A nanobody against an Acidithiobacillus FeoA family protein

Target: MNSSIISPPEPLFIGDLRPGDHARVLEITGGKIMQQRLGMLGIRRDTLVRVVHGPGKRGAVLQVGGARVALGWGVIQRVRVAIIPTESPHTGEKT

Starting nanobody: EVQLVESGGGLVRAGGSLRLSCAASLRSPALIIQKMGWFRQDPGKEREFVAAIIWANGRTSYPDSVKGRFTISKDNARNAVYLQMNNLKPEDTAVYYCAVLVVDMSRSSTSSYWGQGTQVTVSS

Predicted structure:
């Protein structure tokens, strides 16, 4: 029972997503070591990811480019994201 | 820039129901709703979280105090959320505020906006 469920307009993290969600990484709020480790896995600001499995207490599995990357519970709570809509947005996108 | 318009508050007897509405107006195509939700506030207290819905995937959340009685839902076409409040109790009396979290995709930045609030009063 985490207090994270109490806060719109709180930011979204990977831990708030569902399988199938597409998201863009906005910030890694962990320290330099976490940022370096994630960068080596291809995860940095503006990286596009899709949730394959989870998230949950066992973490999550993401699709990152051509690879699947497993992230632990502590990491998925420290990667801030924006969800990218998968539906066709307003008519401007149908060009 | 985002503007929120709330409606649906009022006076109701204990055990009754109300439905709140909140519509968001987004002034730029670069703004994308990430989350919408409801808070409430008694005079002299901090705002209390009531309900939220993640826009893209529909995931909802509630505190224990309202679970099973309150339901948040959304209407994508109208950029609106609704709060169905059933089995109301006097302790639910408060000003209810709509809130939205948006991302500006051109700058990869987020911002939060609040509505003006709508009074809900539950009489014994």
């Amino acid at each position: 029972m985490n207090s994270s469920i109490i806060s719109p307009p709180e930011p979204l993290f990977i831990g708030d997503l569902r399988p199938g969600d597409h998201a863009r990484v906005l910030e890694i709020t962990g320290g330099k070591i976490m940022q370096q480790r994630l960068g080596m896995l291809g995860i940095r600001r503006d990286t596009l990811v899709r949730v394959v499995h989870g998230p949950g207490k066992r973490g999550a599995v993401l699709q990152v480019g051509g690879a699947r990357v497993a992230l632990g519970w502590g990491v998925i709570q420290r990667v801030r994201v924006a969800i990218i809509p998968t539906e066709s947005p307003h008519t401007g996108e149908k060009t | 820039e985002v503007q929120l318009v709330e409606s649906g508050g009022g006076l109701v007897r204990a055990g009754g129901s109300l439905r709140l509405s909140c519509a968001a107006s987004l002034r730029s195509p670069a703004l994308i709703i990430q989350k919408m939700g409801w808070f409430r506030q008694d005079p002299g207290k901090e705002r209390e979280f009531v309900a939220a819905i993640i826009w893209a995937n529909g995931r909802t959340s509630y505190p224990d105090s309202v679970k099973g009685r309150f339901t948040i839902s959304k209407d994508n076409a109208r950029n609106a959320v609704y709060l169905q409040m059933n089995n109301l109790k006097p302790e639910d009396t408060a000003v209810y505020y709509c809130a939205v979290l948006v991302v500006d995709m051109s700058r990869s930045s987020t911002s939060s906006y609040w509505g003006q609030g709508t009074q809900v009063t539950v009489s014994s």

The site on the FeoA family protein took in a proline-rich loop from I6 to L12, a helical turn at G15 and D16, the loop residues R18, I84 and P85, and strand residues D21, R24, L26, D46 and R80 to I83. All three CDRs and part of the nanobody framework met it. Numbering is sequential along each chain, not by an antibody scheme.

Every structure and every effect on binding described here was computed rather than measured. Each design made one or two swaps in the parent, the best nanobody up to that point.

1. S61→D + T110→V. Binder S61 in CDR2 had no stable contact, while T110 in CDR3 hydrogen-bonded to target R80. Computed binding went down. The aspartate made no contact either, and the valine only grazed target L26 and R80. Valine has threonine's shape without its hydroxyl, so the lost bond was a plausible cause, though the swaps were not separated.

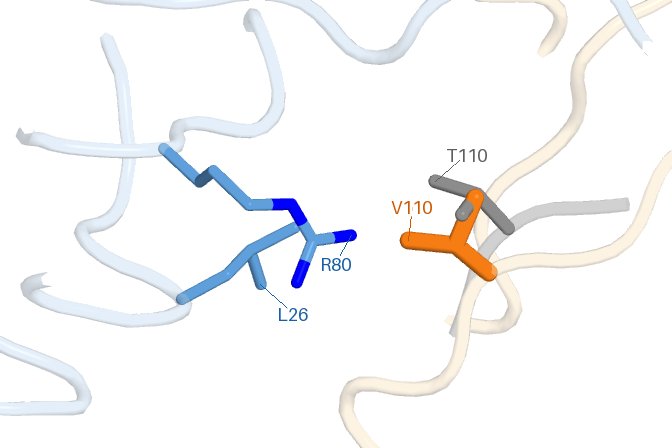
T110→V, with the old side chain in gray, the new one in orange, and target L26 and R80 in blue. The close-ups each come from a single predicted structure, whose polar contacts are dashed; the discussion ignores those that don't recur across predictions.

2. K35→L + S112→F. Binder K35 in CDR1 donated a hydrogen bond to the backbone of target E10, and S112 in CDR3 rested on target P9. The modelled interaction got much weaker. The complex could not be placed reliably, leaving no contacts to interpret. Leucine cannot make the lysine's bond, and phenylalanine may have crowded the loop.

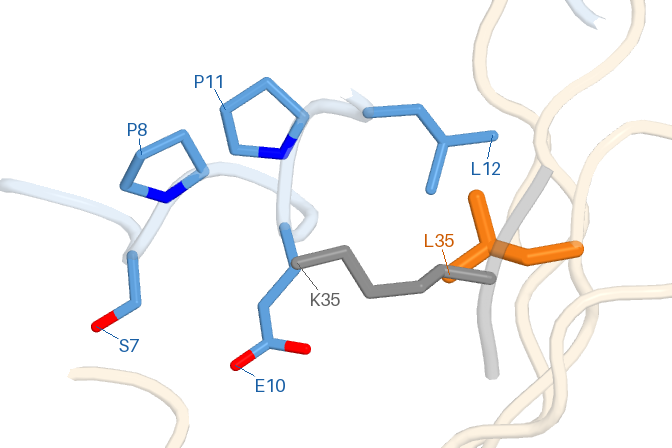
K35→L beside target S7, P8, E10, P11 and L12.

3. A52→L + L101→Y. Binder A52 in CDR2 had no regular partner, and L101 in CDR3 lightly brushed target P9 to L12. The pair was predicted to be harmful. The new leucine made no contact and the tyrosine lay against target P9 and P11, but binder R59 lost its bond to target G15, and binder T110 its bond to target R80. Added bulk at either position may have shifted the fit.

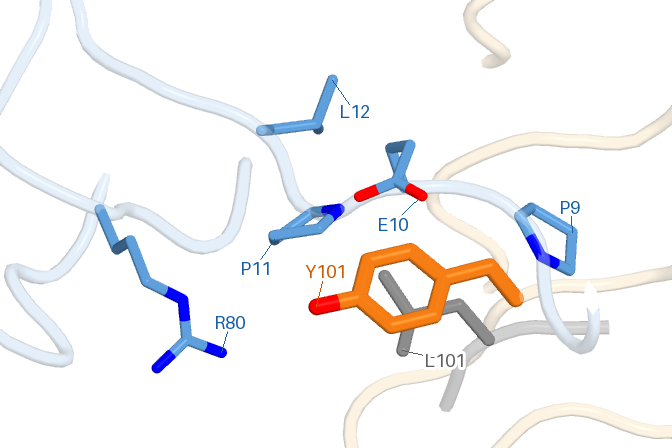
L101→Y with target P9 to L12 and R80.

4. A30→S. This CDR1 alanine had no lasting contact with the target. Computed binding was essentially unchanged, and the swap was not kept. Serine found no partner either, presumably because the position lay outside the interface.

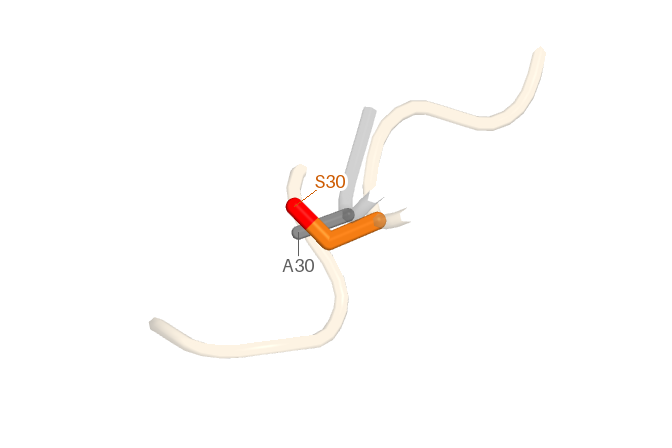
A30→S, with no target residue near enough to draw.

5. K35→R + G58→Y. Binder K35 bonded to the backbone of target E10, and G58 in CDR2 just reached target R18. The modelled interaction got stronger, and this became the parent. Arginine bonded to the backbones of target E10 and P11 and formed a salt bridge with D16, while binder N57 gained a bond to that aspartate's backbone. The tyrosine made no stable contact. Arginine's broad, charged tip, able to serve several acceptors at once, offered the likelier explanation, although this design alone could not assign the credit.

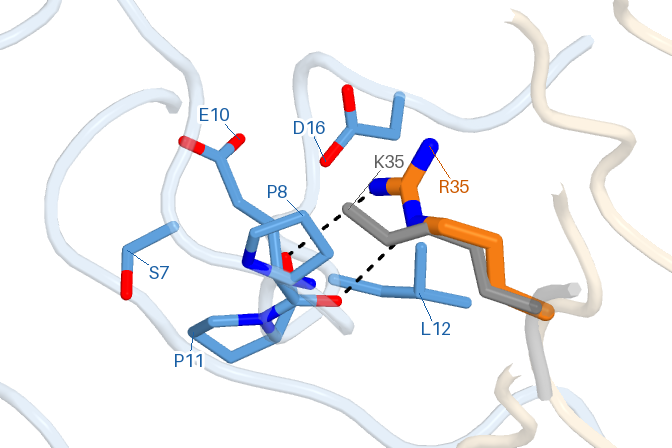
K35→R among target S7, P8, E10, P11, L12 and D16.

6. R59→F + S108→I. Binder R59 in CDR2 bonded to the backbones of target G15 and D16, despite lying near the like charge of target R18. S108 in CDR3 bonded to target R24 and D46 and, through its backbone, R45. The result was expected to be a much weaker binder. Phenylalanine leaned on target R18 and isoleucine on R24, without any of those bonds. Binder R35 and M105 also lost bonds to target P11 and R24, respectively. Hydrophobic contact apparently could not replace the polar network.

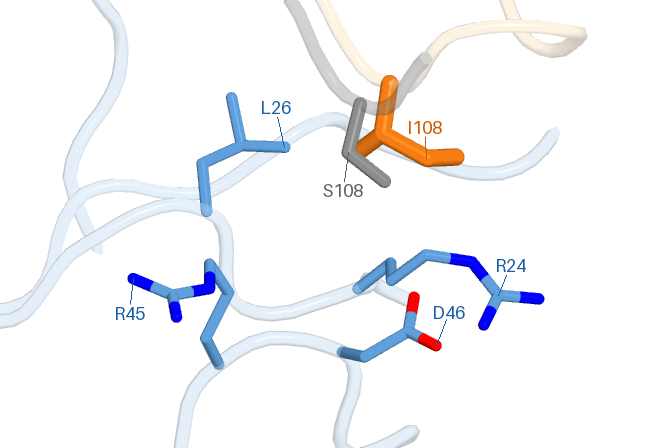
S108→I with target R24, L26, R45 and D46.

7. V103→F. This CDR3 valine sat against target A82. Computed binding went up, and the swap was carried forward. The ring kept that contact and extended to target L26 and I84. Fuller coverage of this hydrophobic patch probably outweighed the loss of a backbone bond from binder M105 to target R24.

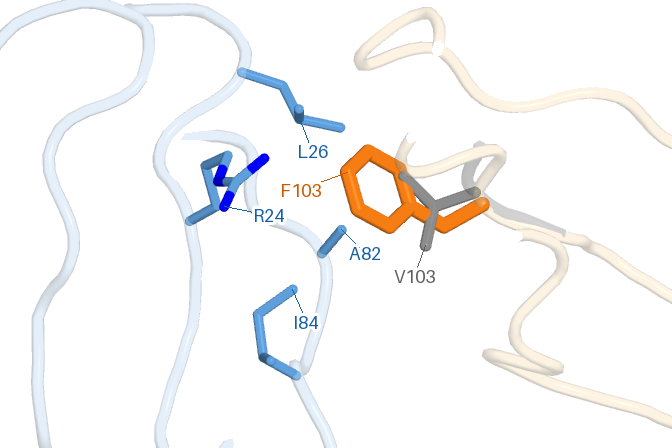
V103→F with target R24, L26, A82 and I84.

8. I54→V. Binder I54 in CDR2 lay against target L12 and D16. The swap was predicted to be harmless but no gain, so the parent stayed. Valine, one methyl group smaller, retained only the leucine contact, suggesting that packing against the aspartate mattered little.

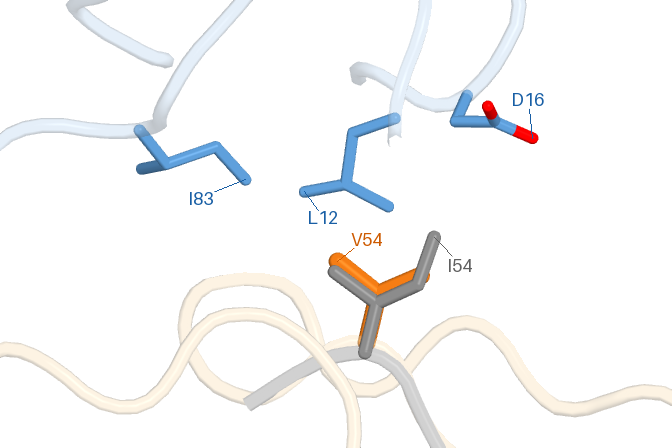
I54→V near target L12, D16 and I83.

9. A30→S + M36→I. Neither CDR1 residue had a consistent target contact. Together the swaps were predicted to be helpful, and both entered the parent. The new residues also stayed off the target, but framework W114 gained contacts with target I6 and S7. Since A30→S had been neutral on an earlier parent, an indirect effect of M36→I seemed more likely, though the contacts did not show how it arose.

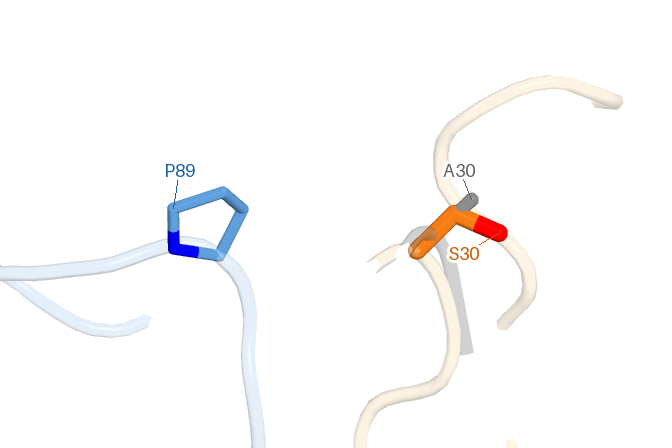
A30→S with target P89.

10. L26→R. The binder's own L26, in CDR1, did not engage the target. The modelled interaction held level, and the parent was retained. Arginine also went unpartnered, as one would expect of a peripheral position.

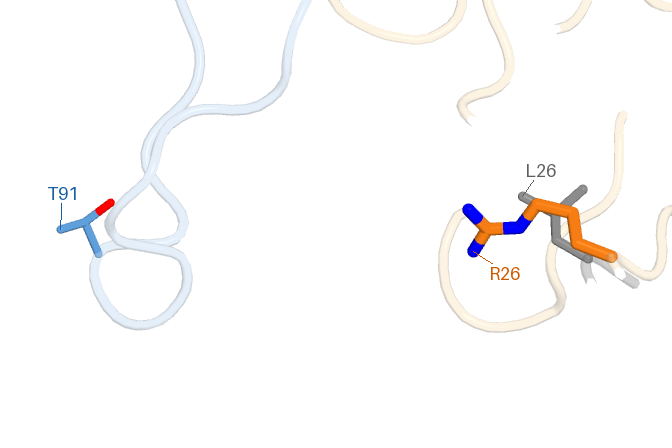
Binder L26→R with target T91.

11. S30→R + Y58→G. Binder S30 had no stable contact, and Y58 by now grazed target R18. Computed binding hardly moved, and neither swap was kept. The arginine found no partner, and the glycine brushed the same target residue. That the tyrosine seemed dispensable supported K35→R as the useful half of design 5.

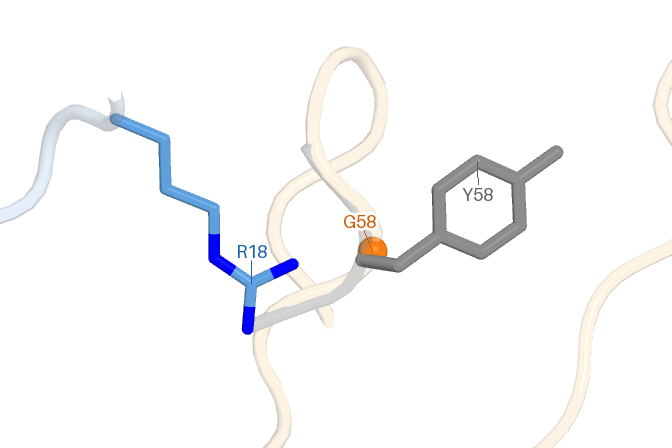
Y58→G beside target R18.

12. R27→N + I32→L. In CDR1, R27 made no regular contact and I32 rested on target P85. This design was expected to bind about as well as the parent, which stayed. Asparagine remained free, while leucine touched target I84 and P85, and binder L101 came off target P9. These small changes may have cancelled.

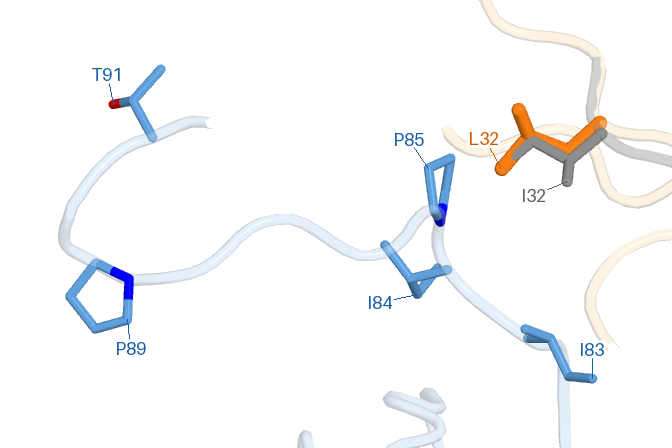
I32→L with target I83, I84, P85, P89 and T91.

13. R35→E. Binder R35 bonded to the backbones of target E10 and P11, lay along L12 and paired with D16. Computed binding went down sharply. Glutamate merely rested on target P9, while binder Q34 lost contact with target L12, and binder I54 with target D16. A carboxylate cannot donate to backbone carbonyls and would repel the aspartate, so this single swap argued strongly for a positively charged donor here.

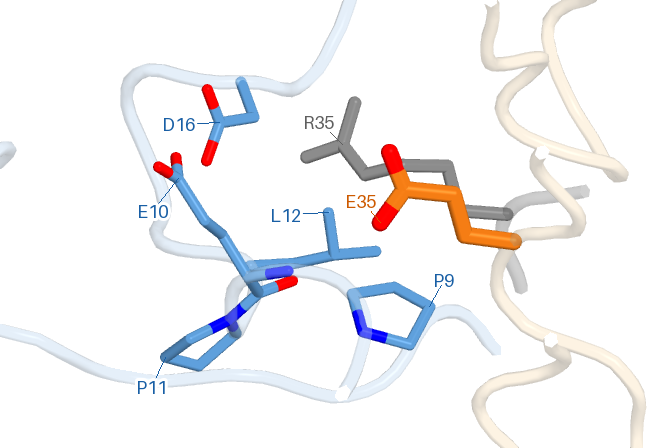
R35→E with target P9 to L12 and D16.

14. A56→G + N57→S. In CDR2, A56 sat on target I83, while N57 hydrogen-bonded to target D21, R18 and the D16 backbone. The modelled interaction became far weaker. Glycine only skimmed target D21 and I83, and serine kept just the backbone bond and packing with R18. Binder Q34 and R35 came off target L12 and binder W114 off target I6, although framework F39 picked up target P8. The shorter residues probably lacked the reach to anchor the loop, but their shares of the loss were unresolved.

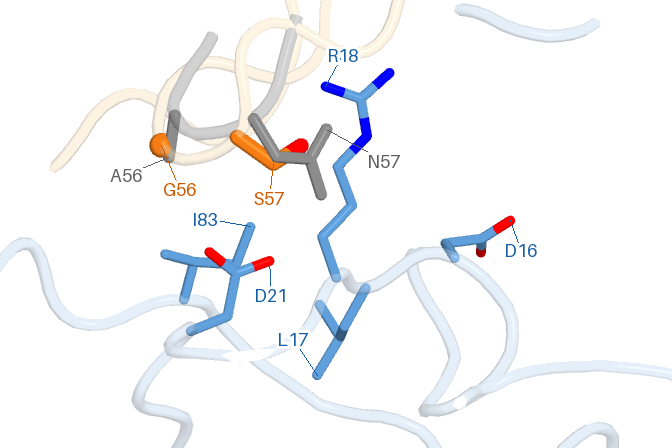
A56→G + N57→S with target D16, L17, R18, D21 and I83.

15. P29→N + T110→F. Binder P29 in CDR1 had no lasting contact, and T110 bonded to target R80. The swaps were predicted to be harmful. Asparagine made no contact, and phenylalanine settled on target L26 and A82 without the threonine's bond. Binder S108 lost its bond to target D46, and binder W114 its contact with target I6. As in design 1, the missing hydroxyl was a suspect, again with a second swap present.

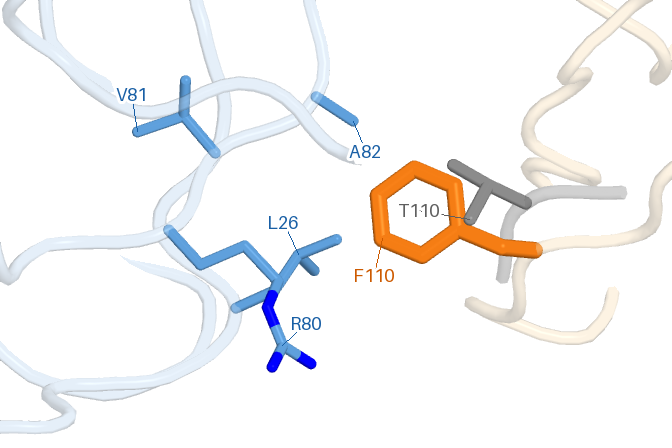
T110→F with target L26, R80, V81 and A82.

16. S30→G + Y58→M. Binder S30 was unengaged, and Y58 lightly touched target R18. Computed binding stayed about the same, so the parent stood. Glycine made no contact, methionine grazed the same arginine, and binder W114 slipped off target I6. Both swapped positions appeared tolerant.

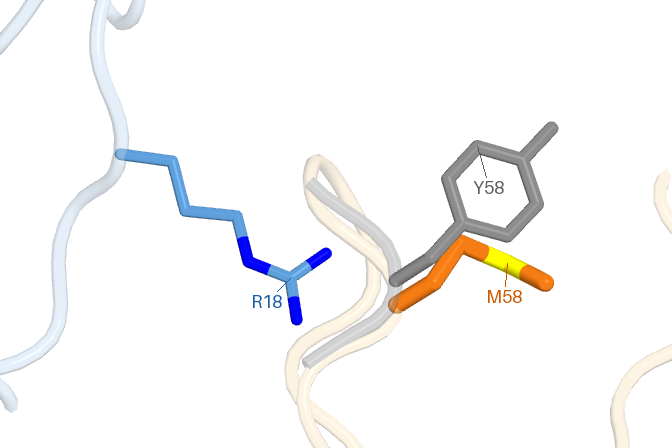
Y58→M beside target R18.

17. I32→Q + I54→Y. Binder I32 lay on target P85, and I54 on target L12 and D16. A much weaker binder was expected from this design. No dependable arrangement of the complex emerged, so contacts could not explain the loss. Tyrosine may have been too large where isoleucine and valine had fitted, or glutamine too polar against the proline.

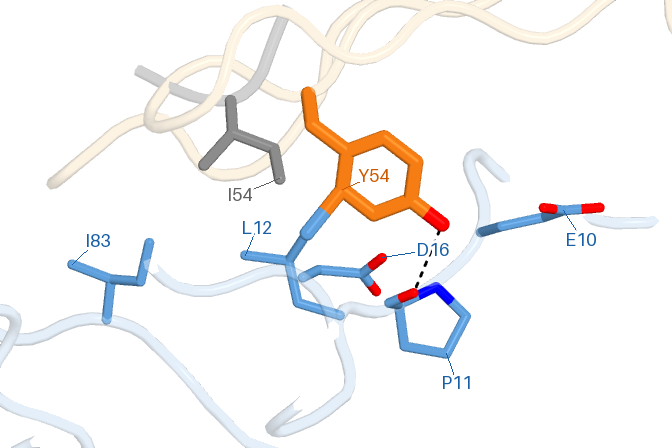
I54→Y with target E10, P11, L12, D16 and I83.

18. P29→M. Binder P29 had no stable partner. The swap was predicted to be neutral and was not kept. Methionine likewise stayed off the target, and binder L101 lost contact with target P9 at no evident cost. The binder's proline thus seemed unnecessary, which pointed further toward T110→F in design 15.

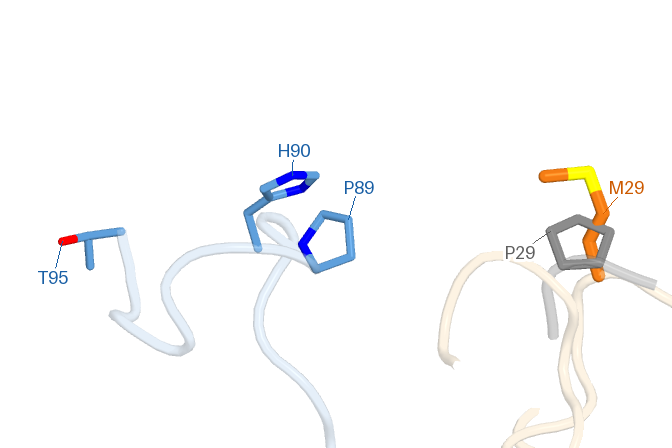
P29→M with target P89, H90 and T95.

19. R35→S + F103→Y. Binder R35 engaged target E10, P11, L12 and D16, while F103 covered target R24, L26, A82 and I84. Computed binding fell steeply. Serine only brushed target P9 and E10, whereas tyrosine kept the hydrophobic contacts and bonded to target R24. Binder Q34 lost target L12, and binder S108 its bond to target D46. Given design 13, removing the arginine was the likelier cause, though the tyrosine could have contributed.

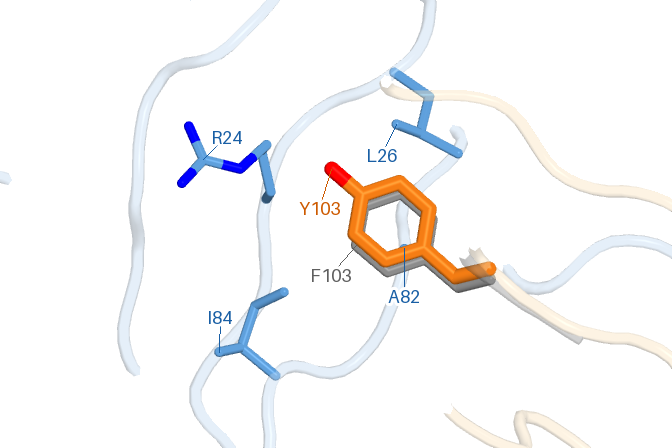
F103→Y with target R24, L26, A82 and I84.

The best overall was design 9, carrying A30→S + K35→R + M36→I + G58→Y + V103→F. It was predicted to bind far better than the starting nanobody, with a confidently modelled interface.

Final nanobody: EVQLVESGGGLVRAGGSLRLSCAASLRSPSLIIQRIGWFRQDPGKEREFVAAIIWANYRTSYPDSVKGRFTISKDNARNAVYLQMNNLKPEDTAVYYCAVLVFDMSRSSTSSYWGQGTQVTVSS

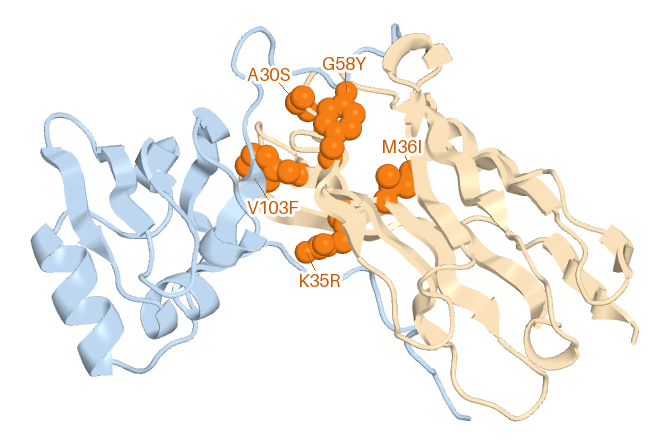
The final complex, with the target in pale blue, the binder in pale orange and side chains that differ from the start as orange spheres.

The predictions favored a binder that combined hydrogen bonds to the target's exposed backbone with well-fitted hydrophobic contacts. At binder position 35 they preferred arginine, linking the backbone of target E10 and P11 to the charge of D16. At 103 they preferred phenylalanine, spread across target L26, A82 and I84. Mostly on the evidence of paired swaps, they also favored keeping binder N57 and R59 against the target's G15 to D21 stretch, small hydroxyl residues at 108 and 110 for target D46 and R80, and modest aliphatic residues at 32, 54 and 56. Isoleucine at binder 36 may have helped indirectly, while 26, 27, 29, 30 and 58 tolerated change. The changes to avoid were an acidic residue at 35, and probably a neutral one, hydrophobic replacements for the polar anchors, shortening 56 and 57 together, and extra bulk against the target's P9 to L12 loop.